The site on this target, a WhiB family redox-sensing transcriptional regulator from Streptosporangium, mixes acidic side chains with aromatic and aliphatic ones, many of them on loops. A binder has to cover nonpolar surface while offering nearby polar groups something in exchange for the water they lose.

Target: MAIAAAIRTWHDDAECRGIDHYVFANDTEPLPDGRPRPPYDDEEAKRYCRRCPVRERCLKDALDRRDFHLTRGGLNSDELRAESRRRVRRAAAAR

Starting minibinder, 64 residues: SETLALVEQAERSKSPAEKIRLYEEVKRLSREQIPKEPNLSGMSVYFGYKNKAVRELRILYAAQ

Structure prediction before any mutation:
């Protein structure tokens, strides 16, 4: 084949590969009838992350991008924000 | 991306009606793209656009 093969990335090894992406999403959009959605339950997402061989890389990716929209690397959105703040403080203290 | 351009256009707009139109389109395009993304990193970008649109629309509709 003259076309180059698709570039493999660390995402290809992720435990969440092929799983409905919305498992990892805290969707804040109201229900069709206008009621608020139930609180997001991150438990299923975290079960995938606990088994994920690239969990640390996934966490690093989310923190490097400051992308806290999904459960990534075992941490939900609030936990990612907290971890990001902690790492910034730690880096500043080490200077 | 077309979705990012719409977000930026909505942010620049001074017309509440135009902002509503643009953020509704951002929501629609983001919903369409999310299942097409090959991984969570890509999906997260569009989920972010959708969440922003939802927040802004809530504010805009409340002001009517």
């Amino acid at each position: 084949m003259a076309i180059a093969a698709a570039i493999r990335t660390w995402h290809d090894d992720a435990e969440c590969r092929g799983i409905d992406h919305y498992v990892f999403a805290n969707d804040t959009e109201p229900l069709p009838d206008g009621r608020p959605r139930p609180p997001y339950d991150d438990e299923e997402a975290k079960r995938y992350c606990r088994r994920c061989p690239v969990r640390e890389r996934c966490l690093k990716d989310a923190l490097d991008r400051r992308d806290f929209h999904l459960t990534r690397g075992g941490l939900n959105s609030d936990e990612l924000r907290a971890e990001s703040r902690r790492r910034v403080r730690r880096a500043a203290a080490a200077r | 991306s077309e979705t990012l351009a719409l977000v930026e256009q909505a942010e620049r707009s001074k017309s509440p009606a135009e902002k509503i139109r643009l953020y509704e389109e951002v929501k629609r395009l983001s919903r369409e793209q999310i299942p097409k993304e090959p991984n969570l990193s890509g999906m997260s970008v569009y989920f972010g656009y959708k969440n922003k649109a939802v927040r802004e629309l809530r504010i805009l509709y409340a002001a009517q």

All structures and outcomes here are computed predictions, and none has been measured.

At the start, the binder's third helix supplies most of the interface. Its L40 lies among target C16, H21, F24, L70 and R72, its S41 and S44 make hydrogen bonds, and its F47 covers the surface around target Y22 and L70. Farther along, binder K50 pairs with target D27 and E29, and R31 reaches E29 from the binder's second helix. Each mutant is made from the current lead, the best design so far, and judged against it.

The mutant E37D/K50L gives a large predicted loss. In the lead, binder E37 has a backbone hydrogen bond with target H21, and K50 forms salt bridges with target D27 and E29. The mutant cannot be placed reliably. Leucine would leave those carboxylates without the lysine's charge, a plausible cause, though the shorter loop residue may contribute.

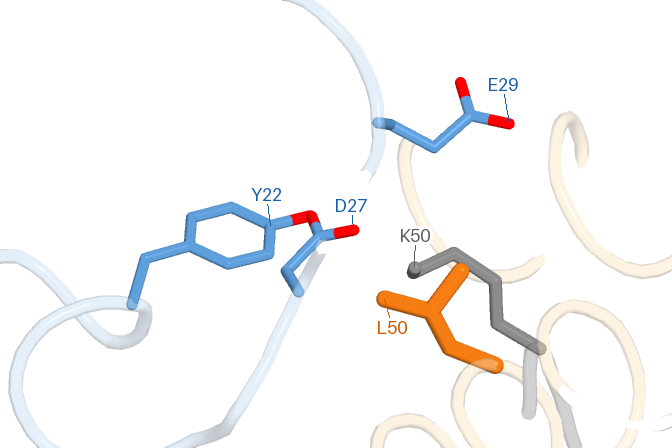
Binder edit K50L, with the old side chain in gray, the new one in orange, and target Y22, D27 and E29 in blue. Dashes in these pictures mark polar contacts in a single prediction; a bond that most other predictions lack is treated as absent in the text.

With R31N/I34V/S44M, predicted binding is much weaker. The original residues provide a salt bridge to target E29, packing against Y22 and a hydrogen bond to D67, respectively. No dependable pose emerges for the mutant, so the lost charge, the smaller hydrophobe and the missing hydroxyl all remain possible causes.

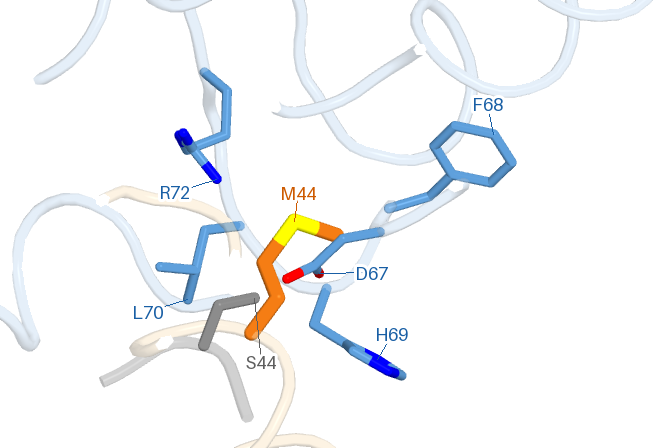
S44M laid onto the earlier pose, with target D67, F68, H69, L70 and R72.

G42P/V45P is computed to be strongly unfavorable. Binder G42 has no lasting contact and V45 only grazes target D67, but both sit in the third helix. Proline lacks the amide hydrogen that a helix needs, so distortion of the main binding element may explain why the model finds no convincing complex.

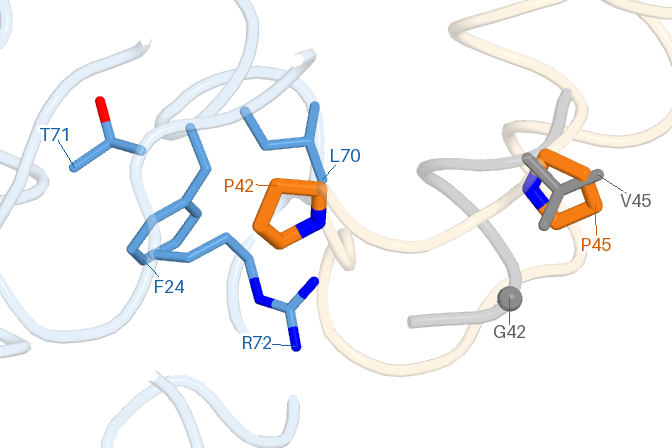
G42P/V45P superimposed on the earlier pose, with target F24, L70, T71 and R72.

N51F brings a predicted gain and becomes the current lead. The asparagine, on the third helix, only brushes target N26, T28 and H69, whereas phenylalanine rests against N26, D27 and H69. A broad ring probably covers these loops better than a small amide can. Elsewhere, binder K27 gains a salt bridge to target E29, and binder I34 and F47 meet target H21. Binder I34 leaves target Y22, and L40 draws away from target C16 and H21.

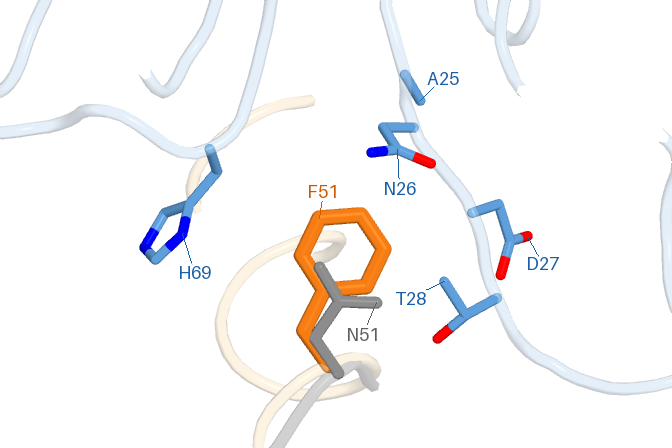
N51F beside target A25, N26, D27, T28 and H69.

By the model, K50H/R58E is far less likely to bind. Histidine, shorter than lysine and mostly neutral, gives up the salt bridges to target D27 and E29 and hardly reaches E29. Binder position 58 loses a glancing contact with target T28, while binder R31 switches from target E29 to D27 and Y22. Removing positive charge beside an acidic loop is the likely cost.

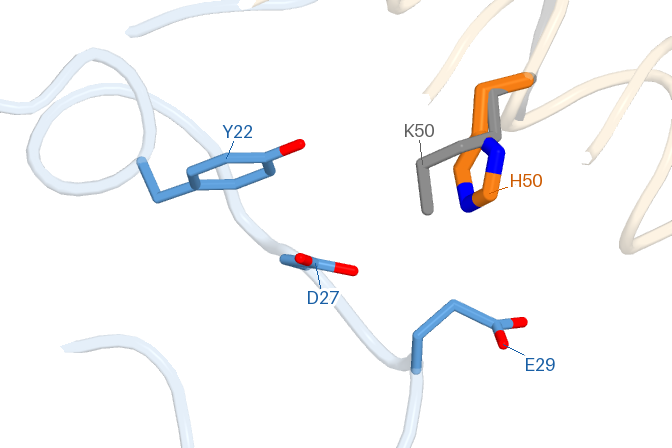
K50H with target Y22, D27 and E29.

A large predicted loss follows from K50R/V54A/R58Y. Arginine keeps the salt bridges to target D27 and E29, but alanine loses the valine's packing against E29, and tyrosine finds no stable partner. Binder K27 also releases target E29, and F51 parts from target D27. Charge at position 50 seems insufficient to hold this loop, though no single edit can be blamed.

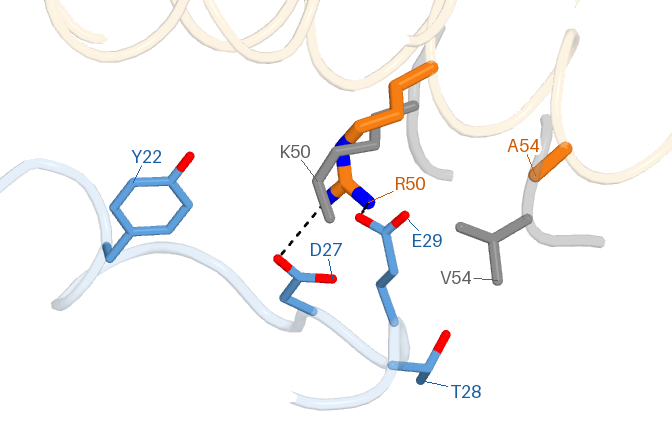
K50R/V54A with target Y22, D27, T28 and E29.

I34K, on the second helix, makes predicted binding much weaker. The isoleucine lies against target H21, while the lysine lies along Y22 and forms a salt bridge with D20. Binder S41 meanwhile loses its hydrogen bond to target R72, and F47 its contact with target H21. An exposed ion pair pays for shedding water, and this one apparently cannot make up for the disturbed packing.

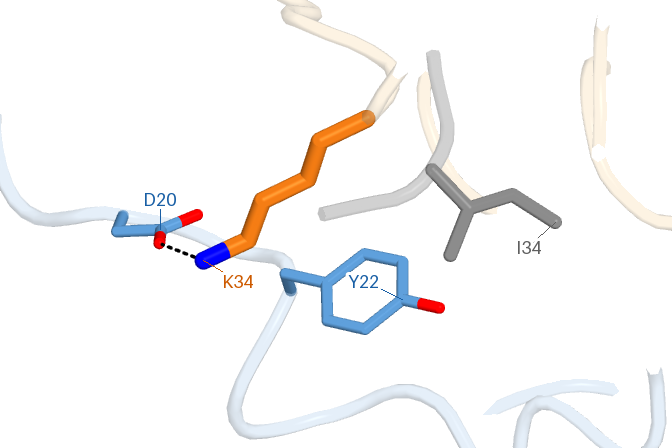
I34K with target D20 and Y22, the old binder laid onto the new pose.

S41H is computed to be unfavorable. Near the start of the third helix, the serine hydrogen-bonds to target H11, D61 and R72. Histidine makes none of these bonds and leans on target R65 instead, while binder L40 loses touch with target L70. The ring may be too bulky for the polar recess that takes the serine.

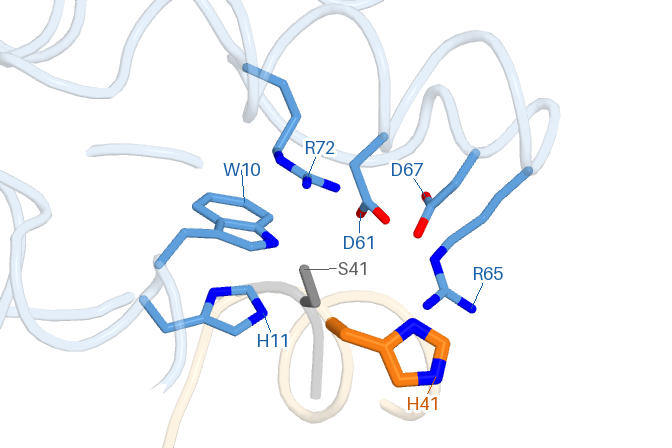
S41H among target W10, H11, D61, R65, D67 and R72.

For N39G the result is a predicted loss. The asparagine, in the loop before the third helix, sits against target H11, which glycine scarcely reaches. Binder L40 regains target C16, but that seems not to offset the missing side chain and, perhaps, a looser loop.

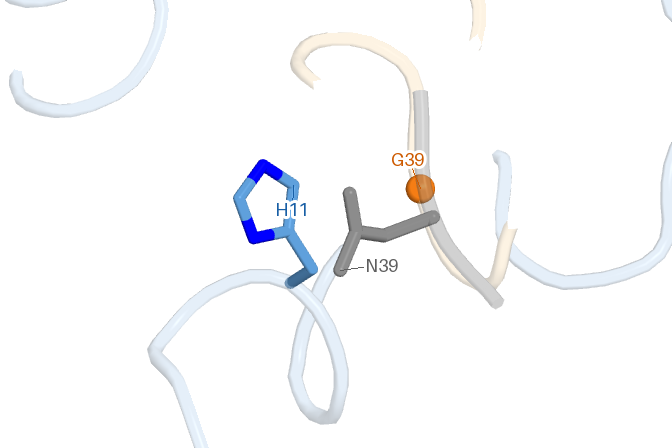
N39G next to target H11.

E37Q/V54I is more likely to bind, by the model, and both edits are carried forward. Neither glutamate nor glutamine at loop position 37 holds a steady contact in this comparison. Isoleucine keeps the valine's contact with target E29, and binder K50 now packs against E29 as well. A snugger fit there could be responsible, as could less negative charge near an acidic site.

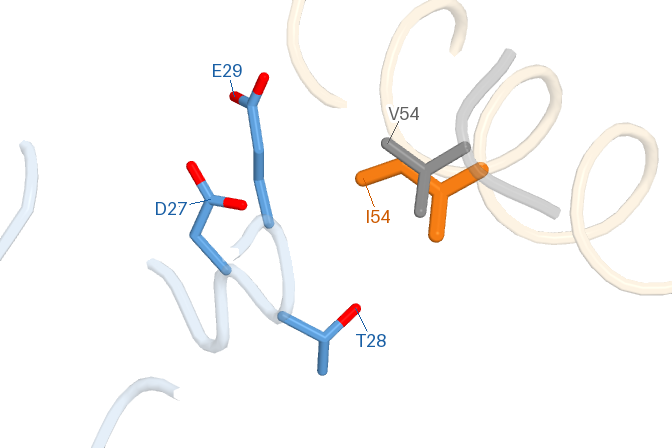
V54I beside target D27, T28 and E29.

Predicted binding is stronger with E8R/N39H/M43A, which becomes the current lead. Position 8, on the first helix, stays clear of the target. Histidine takes over the asparagine's contact with target H11, and alanine still meets target H21 as methionine does. Binder I34 and L40 recover target Y22 and C16, respectively, and binder Q37 gains a backbone hydrogen bond with target H21, although S41 loses its bond to target D61. The smaller residue at 43 may let its neighbors settle, but the three edits are not tested separately.

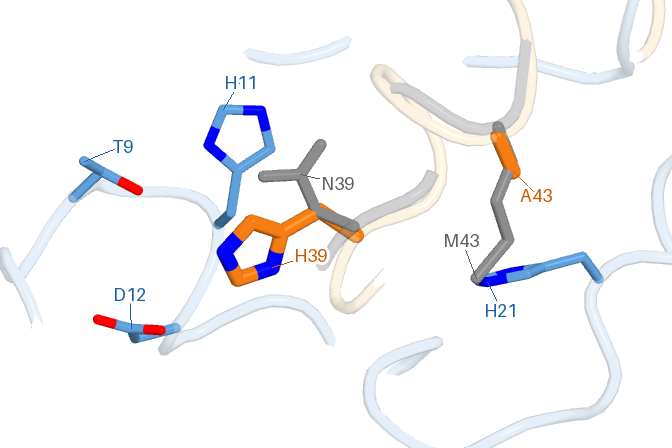
N39H/M43A with target T9, H11, D12 and H21.

R58E alone leaves predicted binding about the same, and the lead is kept. The arginine only skims target T28, and glutamate has no regular partner. This suggests that K50H accounts for the large loss with K50H/R58E, although the lead has changed since that mutant.

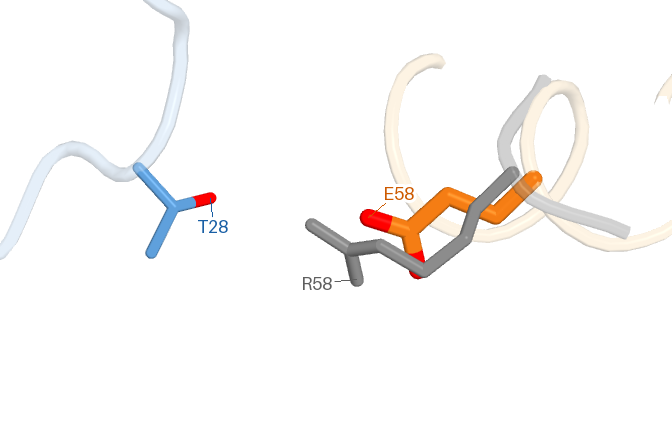
R58E near target T28.

The pair R31W/S44H is computed to be highly unfavorable. Tryptophan trades the salt bridge and packing with target E29 for contact with target P32. Histidine lies against target D67, F68 and H69, without the serine's hydrogen bond to D67 or its contact with L70. Both edits replace a specific polar interaction with bulk, and either could drive the result.

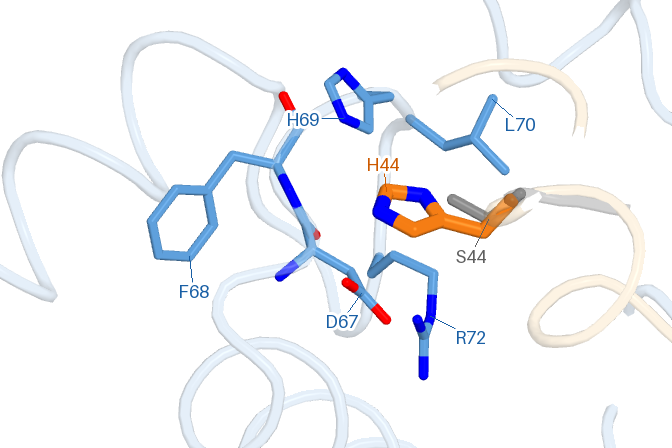
S44H with target D67, F68, H69, L70 and R72.

F47L produces a large predicted loss. In the middle of the third helix, phenylalanine spans target H21, Y22, A25 and L70, and leucine keeps all but H21. Binder K27 also loses its salt bridge to target E29, and F51 its contact with target N26. Since leucine is also hydrophobic, the ring's size and flat shape appear to matter.

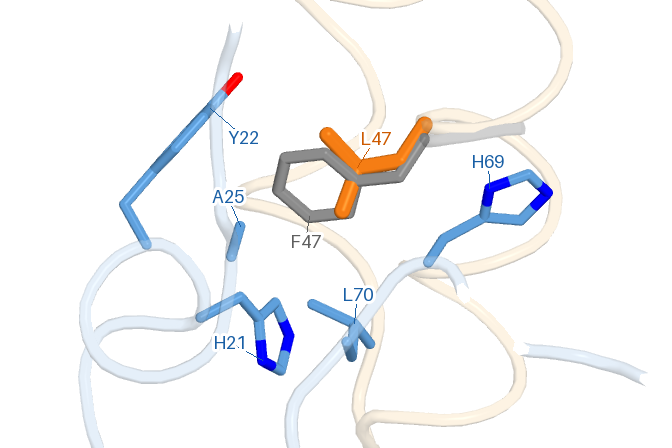
F47L among target H21, Y22, A25, H69 and L70.

The model rates K27L/Q37M/F51I less likely to bind. Leucine drops the salt bridge to target E29, and isoleucine touches target H69 without reaching N26 or D27 as the ring does. Methionine preserves the backbone hydrogen bond with target H21, so the edits at 27 and 51 are the likelier causes.

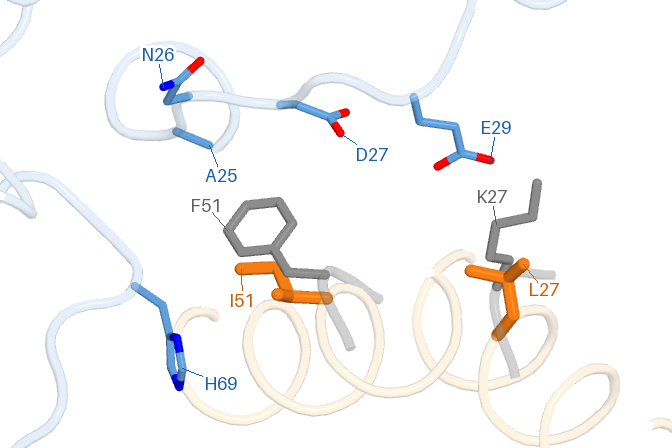
F51I and K27L with target A25, N26, D27, E29 and H69.

G42E is computed to be roughly neutral and is not retained. Neither residue engages the target consistently. This position evidently has room for a side chain, which fits the idea that the earlier prolines act through the backbone.

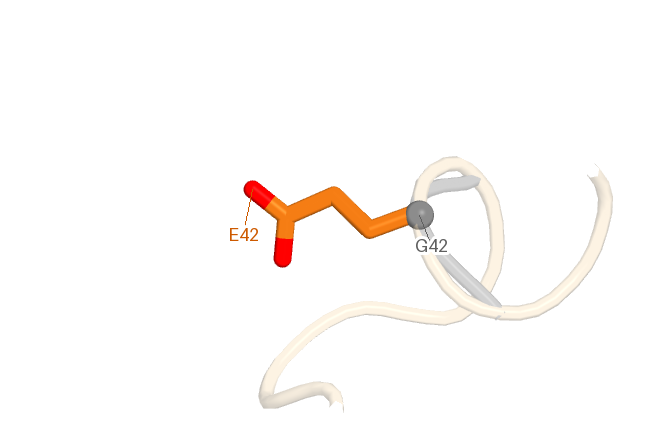
G42E, with no target residue close enough to be drawn.

With Q37I, predicted binding is essentially unchanged, so glutamine stays. The backbone hydrogen bond with target H21 survives the change from a polar side chain to a branched hydrocarbon, as expected of a bond that does not rely on that side chain.

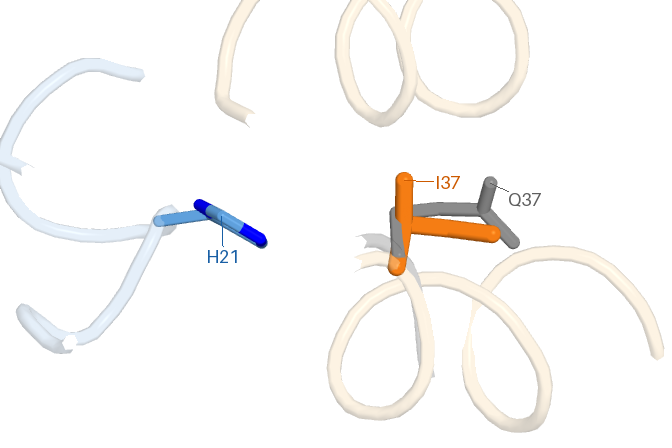
Q37I beside target H21.

S41G yields no clear predicted gain or loss and is not adopted. The serine's hydrogen bond to target H11 disappears, and glycine makes only faint contact with target D67 and R72. That bond seems dispensable in this lead, so the earlier cost of histidine is more plausibly due to its bulk.

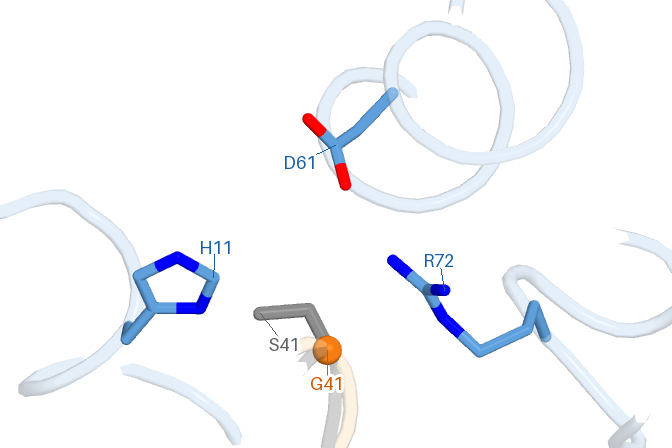
S41G with target H11, D61 and R72.

The best design overall carries E8R/E37Q/N39H/M43A/N51F/V54I. Its interface is modelled with confidence, and its predicted binding is much stronger than that of the start.

Final sequence: SETLALVRQAERSKSPAEKIRLYEEVKRLSREQIPKQPHLSGASVYFGYKFKAIRELRILYAAQ

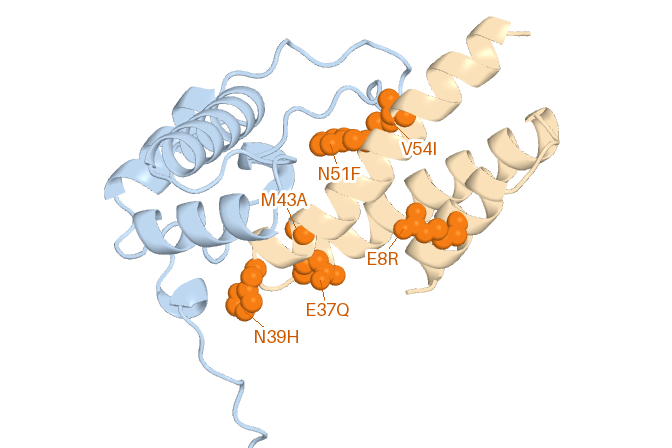
The whole final complex, with the target in pale blue, the binder in pale orange and side chains that differ from the start as orange spheres.

Against this target, the predictions favor an unbroken third helix with L40 seated among target C16, H21, F24, L70 and R72, and with aromatic rings at binder positions 47 and 51. The first ring covers target H21, Y22, A25 and L70, and the second covers N26, D27 and H69. Single edits support both rings, as well as isoleucine over lysine at binder 34, a side chain at 39 to meet target H11, and a small residue at 41. The case for L40 rests on its contacts alone.

The predictions also favor positive charge around target D27 and E29, supplied by binder K27, R31 and K50, with a branched hydrophobe at 54 alongside and a serine at 44 bonding to target D67. These preferences come from combined edits and are less certain individually. Binder positions 37, 42 and 58 tolerate some variation. The changes to avoid are prolines in the binding helix, bulk at 41 and probably 44, leucine in place of the ring at 47, and removal of the cations that pair with the target's acidic loop.